# Side-chain replacements in a nanobody against beta-phosphoglucomutase

Target, a bacterial beta-phosphoglucomutase: MPRAIGLLFDMDGVVCDNMPAHEEAWRRFFRGHGLEIDPRDFRENTMGMPTREVLRYYFKRDVSTAEAEELAASKESLYRELYLPTRAPAAGLVEFLTSARAKGHKLGLGTGSKADNVTFILDGLGLRPLFDAVVDASMVTRGKPDPETWLTLAEHLGAAPADCVVFEDSLLGEEAARRAGMAVVALATSHREDEFRHASVAVRDFRGLTPDRAAALAR

Starting binder, a nanobody (VHH): DVQLVESGGGLVQAGGSLRLSCAASGFTSDPLYEYWGRQAPGKGREWVSGIVNVDNRIAYASSVKGRFTISRDNAKNTLYLQMNNLKPEDTALYYCAKVAPDEDDPSGGRTKTYWGQGTQVTVSS

A model of the two together, with the target as the first chain:
Amino acid sequence: MPRAIGLLFDMDGVVCDNMPAHEEAWRRFFRGHGLEIDPRDFRENTMGMPTREVLRYYFKRDVSTAEAEELAASKESLYRELYLPTRAPAAGLVEFLTSARAKGHKLGLGTGSKADNVTFILDGLGLRPLFDAVVDASMVTRGKPDPETWLTLAEHLGAAPADCVVFEDSLLGEEAARRAGMAVVALATSHREDEFRHASVAVRDFRGLTPDRAAALAR
Amino acid sequence: DVQLVESGGGLVQAGGSLRLSCAASGFTSDPLYEYWGRQAPGKGREWVSGIVNVDNRIAYASSVKGRFTISRDNAKNTLYLQMNNLKPEDTALYYCAKVAPDEDDPSGGRTKTYWGQGTQVTVSS
């Protein structure tokens, strides 16, 4: 029997191709506050920033943590409205996850998103029963590239970091996995394959990947 | 050949109940994951409820939780969806799906999703 491995998945850009909806949600959110943001300016000057810093950048004023949380909730509600009509799992994902479970691997989801978005994706797409553990933003104190998310998830799965493989679309998530001592499969959805510095394999979706191939990366 | 055949759809008044069945045949391996989905006119496909066969884990979409119950009868190779307290927004083509080892290459380590043709449920106000 092949050795059981922890397979750890990011949500946004990995489990589903929802990043375009997040970008449109920001555009509409700012338009509702009287701002027409330039997509090039957004991409060049705010991409990757925490929500509070994006708000400060465009509102040109200080934004308290409490106000940022209220405004973030409004933007996330717009995102869910925009994504709902095309909400779908990444190509090949369901087949990959079910095959991995049948082989005895432990499946975890680790995300910087809050519980409402996790519910929207995992429950809305019927994916929640396929994961053995979920770690969301409320369960950690430090975000990526800190390894806390991945290490916490591995602990919940009862898997050693060396026996884990992380599926990520972001450079910060890749670095978090590296710091956690975990192998990485990159999803080249937001970044080109040549931008990843630590991933062993890069794929565009799950159709070309098998659980055995992914699990072998942990060794 | 693999077949999934849904039945039990129809027209029902709001607040009413229907029970859908999905009879499966032609599988040589047990399914790994079985579920019901639905598609309303002009809307995307929506997952409704599923069973993970290896550990019998069951889940429901929030829109149907508490009103719908998924079950199966392995002796009859049939998946069921009991739908209670139906609402007009439940109107859709309901289909079953099974994720199973690829029947064309069962030793190859790949899975495939098999779909039924669907049964129409129409809920009048």

The site is mostly helical. One target helix presents V94, E95, T98, S99, R101 and A102 to the binder's three CDR loops. Beside it, target P129 and L130 form a nonpolar patch under CDR2, while target L125 and G126 meet the binder's framework residue W47. Numbering runs sequentially along each chain and follows no antibody scheme.

Every structure and effect on binding here is a computed estimate, presumably reasonable but never measured. Each trial modifies the incumbent, the best design up to that point.

## Trial 1: A59->F

Binder A59, in CDR2, rests against target P129. Introduced into this binder, A59->F is predicted to be a large setback for binding, so the starting design remains the incumbent.

The variant cannot be placed on the target with confidence. A likely reason is that the space beside the proline fits a methyl group but not a phenyl ring.

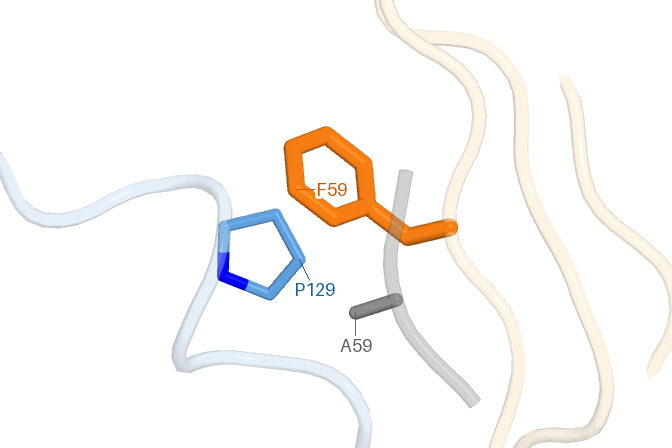
Binder A59->F beside target P129, with the old side chain in gray, the new one in orange and the target in blue. These views use one predicted model apiece and draw its polar contacts as dashes; only those that persist from model to model count as bonds in the text.

## Trial 2: T111->N

Binder T111, in CDR3, hydrogen-bonds to the backbone of target E95 and leans on target S99. T111->N is expected to strengthen the complex, and it is carried forward.

Asparagine keeps the backbone bond, packs against target E95 and adds a hydrogen bond to target T98. Binder W47 also gains contact with target D123 and P129. The amide can both donate and accept hydrogen bonds, which probably suits this polar face of the helix.

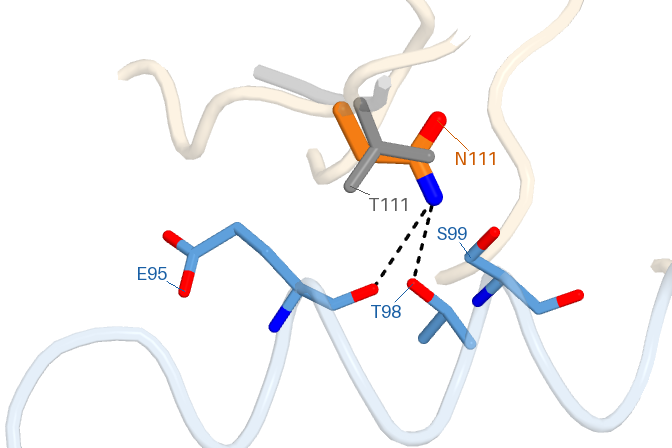
Binder T111->N with target E95, T98 and S99.

## Trial 3: G109->D

Binder G109, in CDR3, only grazes target S99. Versus the incumbent, the G109->D variant is predicted to be the stronger binder, and it takes over.

The aspartate has no consistent target partner in this design, so the contacts do not explain the gain. Replacing a flexible glycine may steady the loop, but that is conjecture.

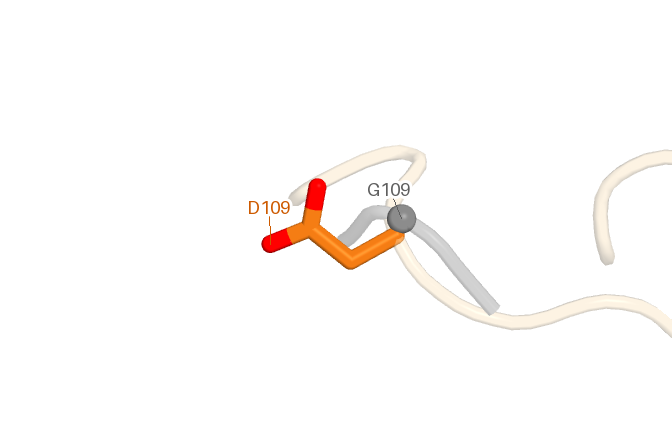
Binder G109->D, with no target residue near enough to be drawn.

## Trial 4: Y33->N/R57->G

Binder Y33, in CDR1, lies against target V94, T98, P129 and L130 and hydrogen-bonds to the backbone of target G126. Binder R57, in CDR2, touches target P129, bonds to the target backbone at P129 and F131, and forms a salt bridge with target D132, though it sits near the like-charged target R101. Y33->N/R57->G is a large predicted loss for binding, and the incumbent stays.

No reliable arrangement of the complex emerges. Stripping out an aromatic ring and a long charged side chain probably leaves the area around target P129 poorly covered, though the two effects cannot be separated.

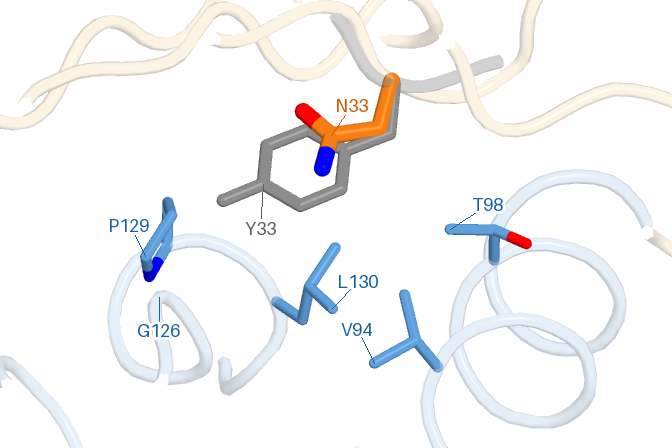
Binder Y33->N, laid onto the incumbent's pose, with target V94, T98, G126, P129 and L130.

## Trial 5: Y33->W/K112->N

Binder Y33 spans the helix and the nonpolar patch, while binder K112, in CDR3, just brushes target E95. The model suggests that Y33->W/K112->N leaves affinity lower than before, so neither replacement is kept.

Tryptophan still covers target T98, P129 and L130 but loses V94 and the bond to G126. Binder N112 is as marginal as the lysine was. Binder G44 gains a backbone bond to target L84, but binder W47 leaves target D123 and binder V52 leaves the patch. The larger ring, lacking tyrosine's hydroxyl, plausibly shifts how the binder sits, although position 112 may contribute.

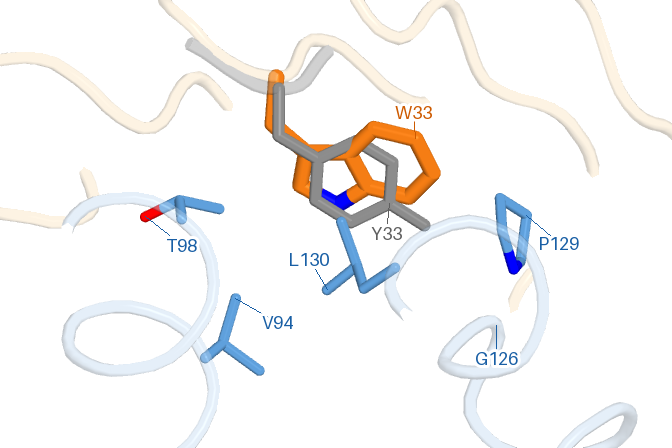
Binder Y33->W with target V94, T98, G126, P129 and L130.

## Trial 6: Y33->V/N111->L/T113->N

Binder Y33 bridges helix and patch, binder N111 hydrogen-bonds to target E95 and T98, and binder T113, in CDR3, bonds to target E95. Adding Y33->V/N111->L/T113->N is expected to make binding much weaker, and the variant is dropped.

The valine reaches only target T98. The leucine touches target T98 and S99 without hydrogen bonds, and the new asparagine holds target E95 through its own backbone. Binder G44 and V54 gain contacts while binder W47 and V52 lose some, suggesting a shifted pose. Lost aromatic packing and lost polar bonds may both matter.

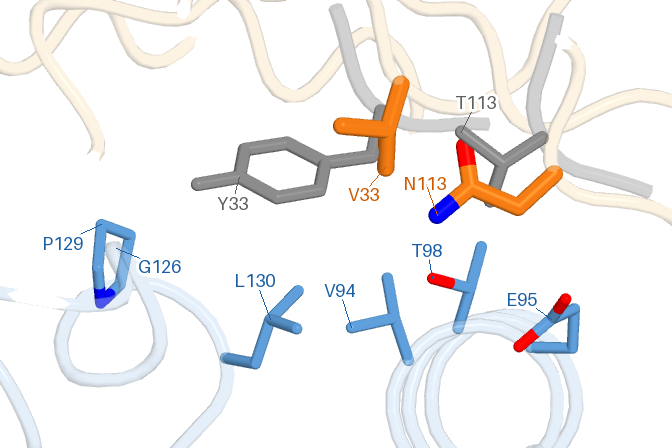
Binder Y33->V and T113->N with target V94, E95, T98, G126, P129 and L130.

## Trial 7: V54->L/R57->K

Binder V54, in CDR2, skims target R101 and A102. Binder R57 engages target P129, F131 and D132. Introduced into this binder, V54->L/R57->K is a predicted improvement for binding, and both replacements join the incumbent.

The leucine remains peripheral. The lysine keeps the packing and backbone bond at target P129 and is still near target R101, but it gives up target F131 and D132. These contacts do not account for the gain, and neither replacement can be credited alone.

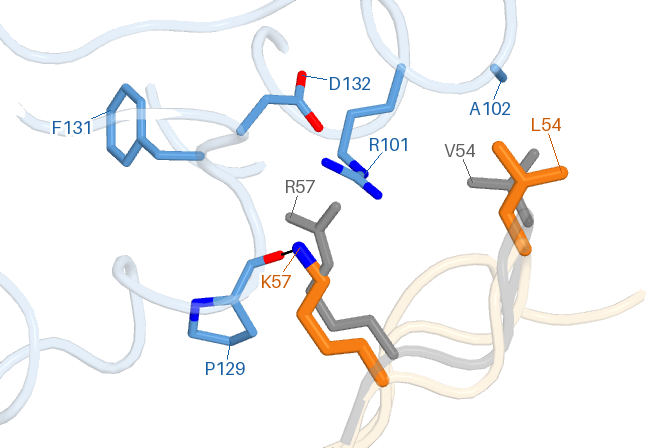
Binder R57->K and V54->L with target R101, A102, P129, F131 and D132.

## Trial 8: V52->I/N111->S/K112->S

Binder V52, in CDR2, sits on target P129 and L130. Binder N111 touches target E95 and bonds to target T98, and binder K112 hardly reaches target E95. V52->I/N111->S/K112->S is expected to strengthen the complex, and all three are carried forward.

Isoleucine covers the same patch, perhaps more fully with its extra carbon. Binder S111 stays against target E95 and now bonds to target S99. Elsewhere in CDR3, the backbone of S107 bonds to target K103, and D109 gains packing against target K103 and a bond to target T210, while R110 loses its bond to the backbone of target R207. Fuller packing, a reseated loop or both could be responsible.

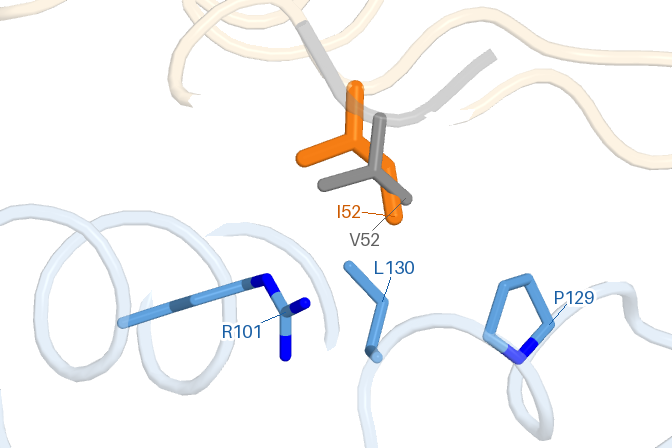
Binder V52->I with target R101, P129 and L130.

## Trial 9: K57->W/V99->H

Binder K57 holds target P129, and binder V99, in CDR3, nestles against target E95 and T98. Versus the incumbent, the K57->W/V99->H variant is predicted to be by far the weaker binder, and it is set aside.

Its position on the target is too uncertain to assign contacts. Histidine may crowd the helix where valine fits, and tryptophan may be unable to mimic lysine's flexible reach to the backbone.

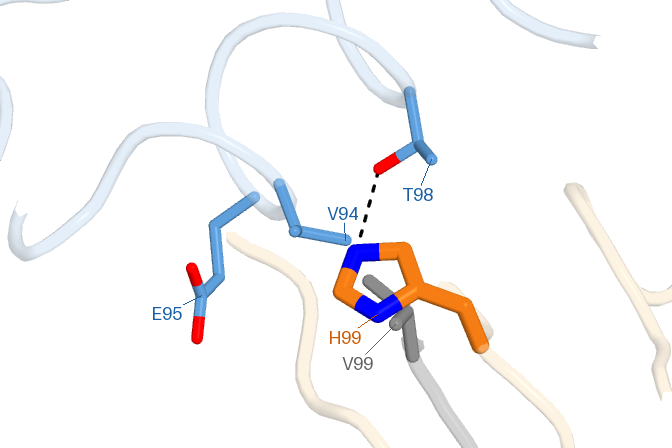
Binder V99->H with target V94, E95 and T98.

## Trial 10: K57->R/P101->S

Binder K57 touches target P129 and bonds to its backbone, whereas binder P101, in CDR3, makes no lasting target contact. K57->R/P101->S is a computed loss for binding, so the incumbent stands.

Arginine reproduces lysine's contacts, the new serine finds no steady partner, and binder S111 adds a backbone bond to target S99. The contacts leave the loss unexplained. Removing proline might loosen CDR3, or lysine might be preferred at position 57, which would agree with trial 7.

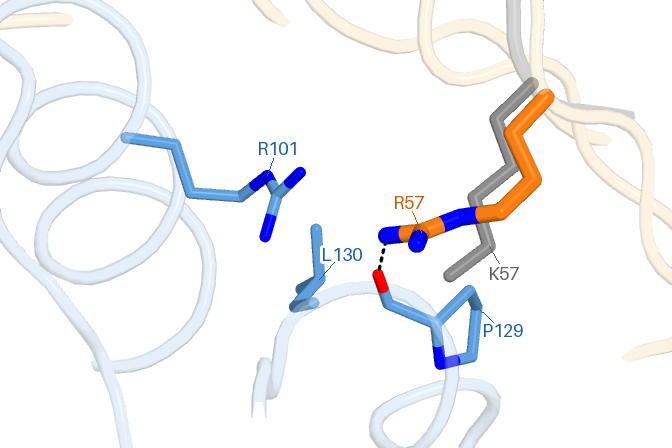
Binder K57->R with target R101, P129 and L130.

## Trial 11: D109->T/T113->E

Binder D109 now lies against target K103, T210 and D212, bonding to T210 and to the backbone of D212 despite that residue's like charge. Binder T113 bonds to target E95. The model suggests that D109->T/T113->E leaves affinity far lower than before, and the pair is not kept.

The variant has no dependable binding mode. Glutamate at position 113 would probably repel target E95, and threonine may not sustain the aspartate's hydrogen bonds.

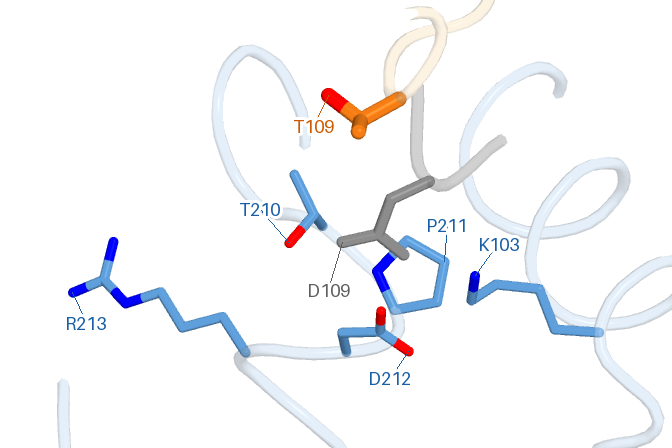
Binder D109->T, laid onto the incumbent's pose, with target K103, T210, P211, D212 and R213.

## Trial 12: I52->W/D109->H

Binder I52 covers target P129 and L130, and binder D109 meets target K103, T210 and D212. Adding I52->W/D109->H is predicted to make binding much weaker, leaving the incumbent in place.

Tryptophan keeps target L130 but trades P129 for T98, and binder K57 loses its bond to target P129. Histidine bonds to target S99, K103 and D212 but lets go of T210. Binder G44 and L54 pick up target P85 and A102, respectively. The bulky indole may push CDR2 off the proline, at a cost the new contacts do not repay, though the histidine could share the blame.

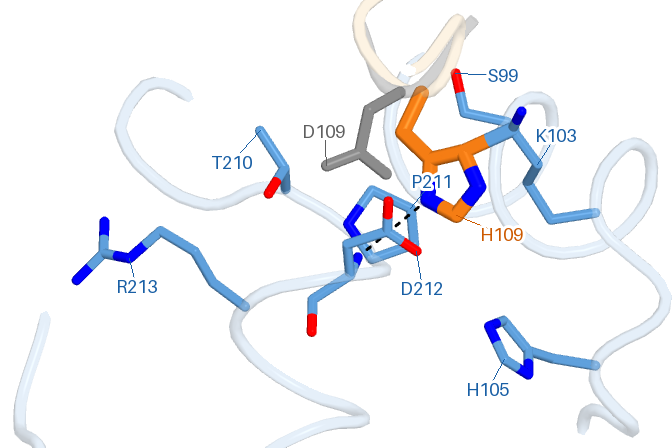
Binder D109->H with target S99, K103, H105, T210, P211, D212 and R213.

## Trial 13: D55->Q/D109->W/T113->K

Binder D55, in CDR2, forms a salt bridge with target R101. Binder D109 bonds to target T210 and D212, and binder T113 to target E95. Introduced into this binder, D55->Q/D109->W/T113->K is a large setback for modelled binding, and it is discarded.

No trustworthy complex results. Neutral glutamine cannot keep the salt bridge, and the other two side chains may be too large for their places. Any attraction between the lysine and target E95 appears insufficient to compensate.

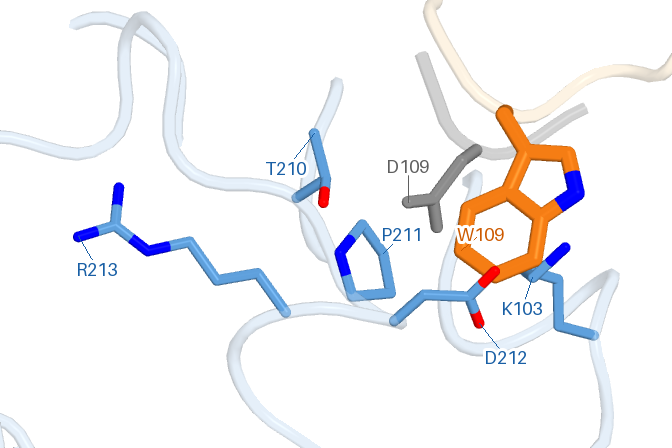
Binder D109->W, laid onto the incumbent's pose, with target K103, T210, P211, D212 and R213.

## Trial 14: I52->N/D109->I/S112->H

Binder I52 rests on the nonpolar patch, binder D109 bonds to target T210 and D212, and binder S112 lightly brushes target E95. I52->N/D109->I/S112->H is expected to weaken the complex greatly, so the incumbent is retained.

The variant's placement is uncertain. Putting a polar amide on a nonpolar patch and a hydrocarbon among polar partners probably mismatches both sites, and the histidine's share is unknown.

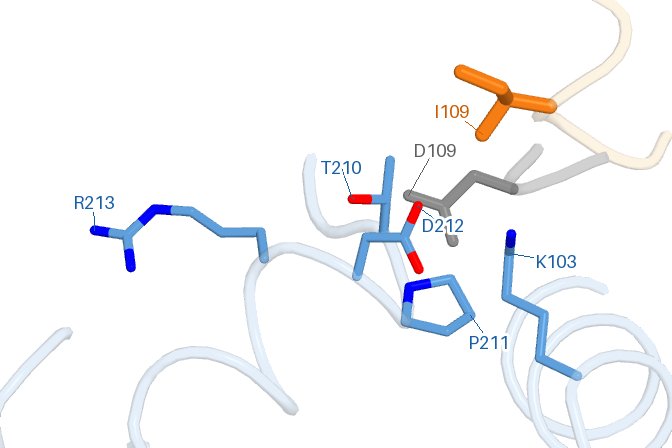
Binder D109->I with target K103, T210, P211, D212 and R213.

## The best design

The overall best is the trial 8 variant, which differs from the start by V52->I/V54->L/R57->K/G109->D/T111->S/K112->S. It is predicted to bind far better than the start, and its interface is modelled with confidence.

Final sequence: DVQLVESGGGLVQAGGSLRLSCAASGFTSDPLYEYWGRQAPGKGREWVSGIINLDNKIAYASSVKGRFTISRDNAKNTLYLQMNNLKPEDTALYYCAKVAPDEDDPSGDRSSTYWGQGTQVTVSS

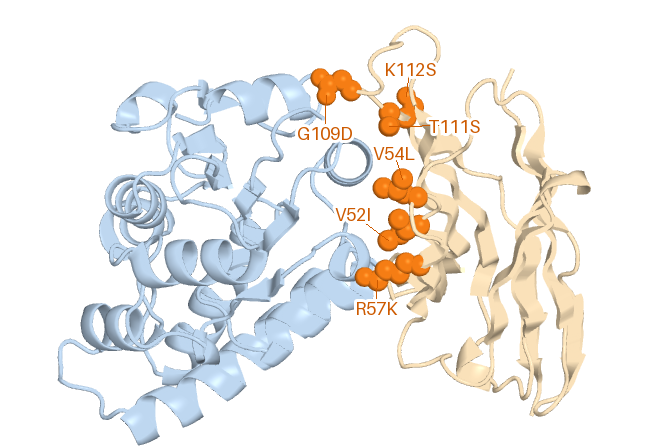
The whole final complex, with the target in pale blue, the binder in pale orange and side chains that differ from the start as orange spheres.

## What this target wants from a binder

Around target P129 and L130, the predictions favor closely sized side chains: tyrosine at binder position 33, which also bonds to the backbone of target G126, a branched aliphatic residue at 52, alanine at 59 and probably lysine at 57. Binder L32 and V99 supply nonpolar packing along the helix, and binder W47 covers target L125 and G126.

At the polar parts of the site, they favor aspartate at binder position 55 opposite target R101, aspartate at 109 near target K103 and T210, and small, neutral hydrogen-bonding residues at 111 and 113 beside target E95.

They disfavor a large ring at binder position 59. Variants that replace the binder's Y33, D55 or D109, put a bulky or polar residue at 52 or 99, or add charge at 113 also fare worse. Those replacements appear only in combinations, so their individual costs are less certain.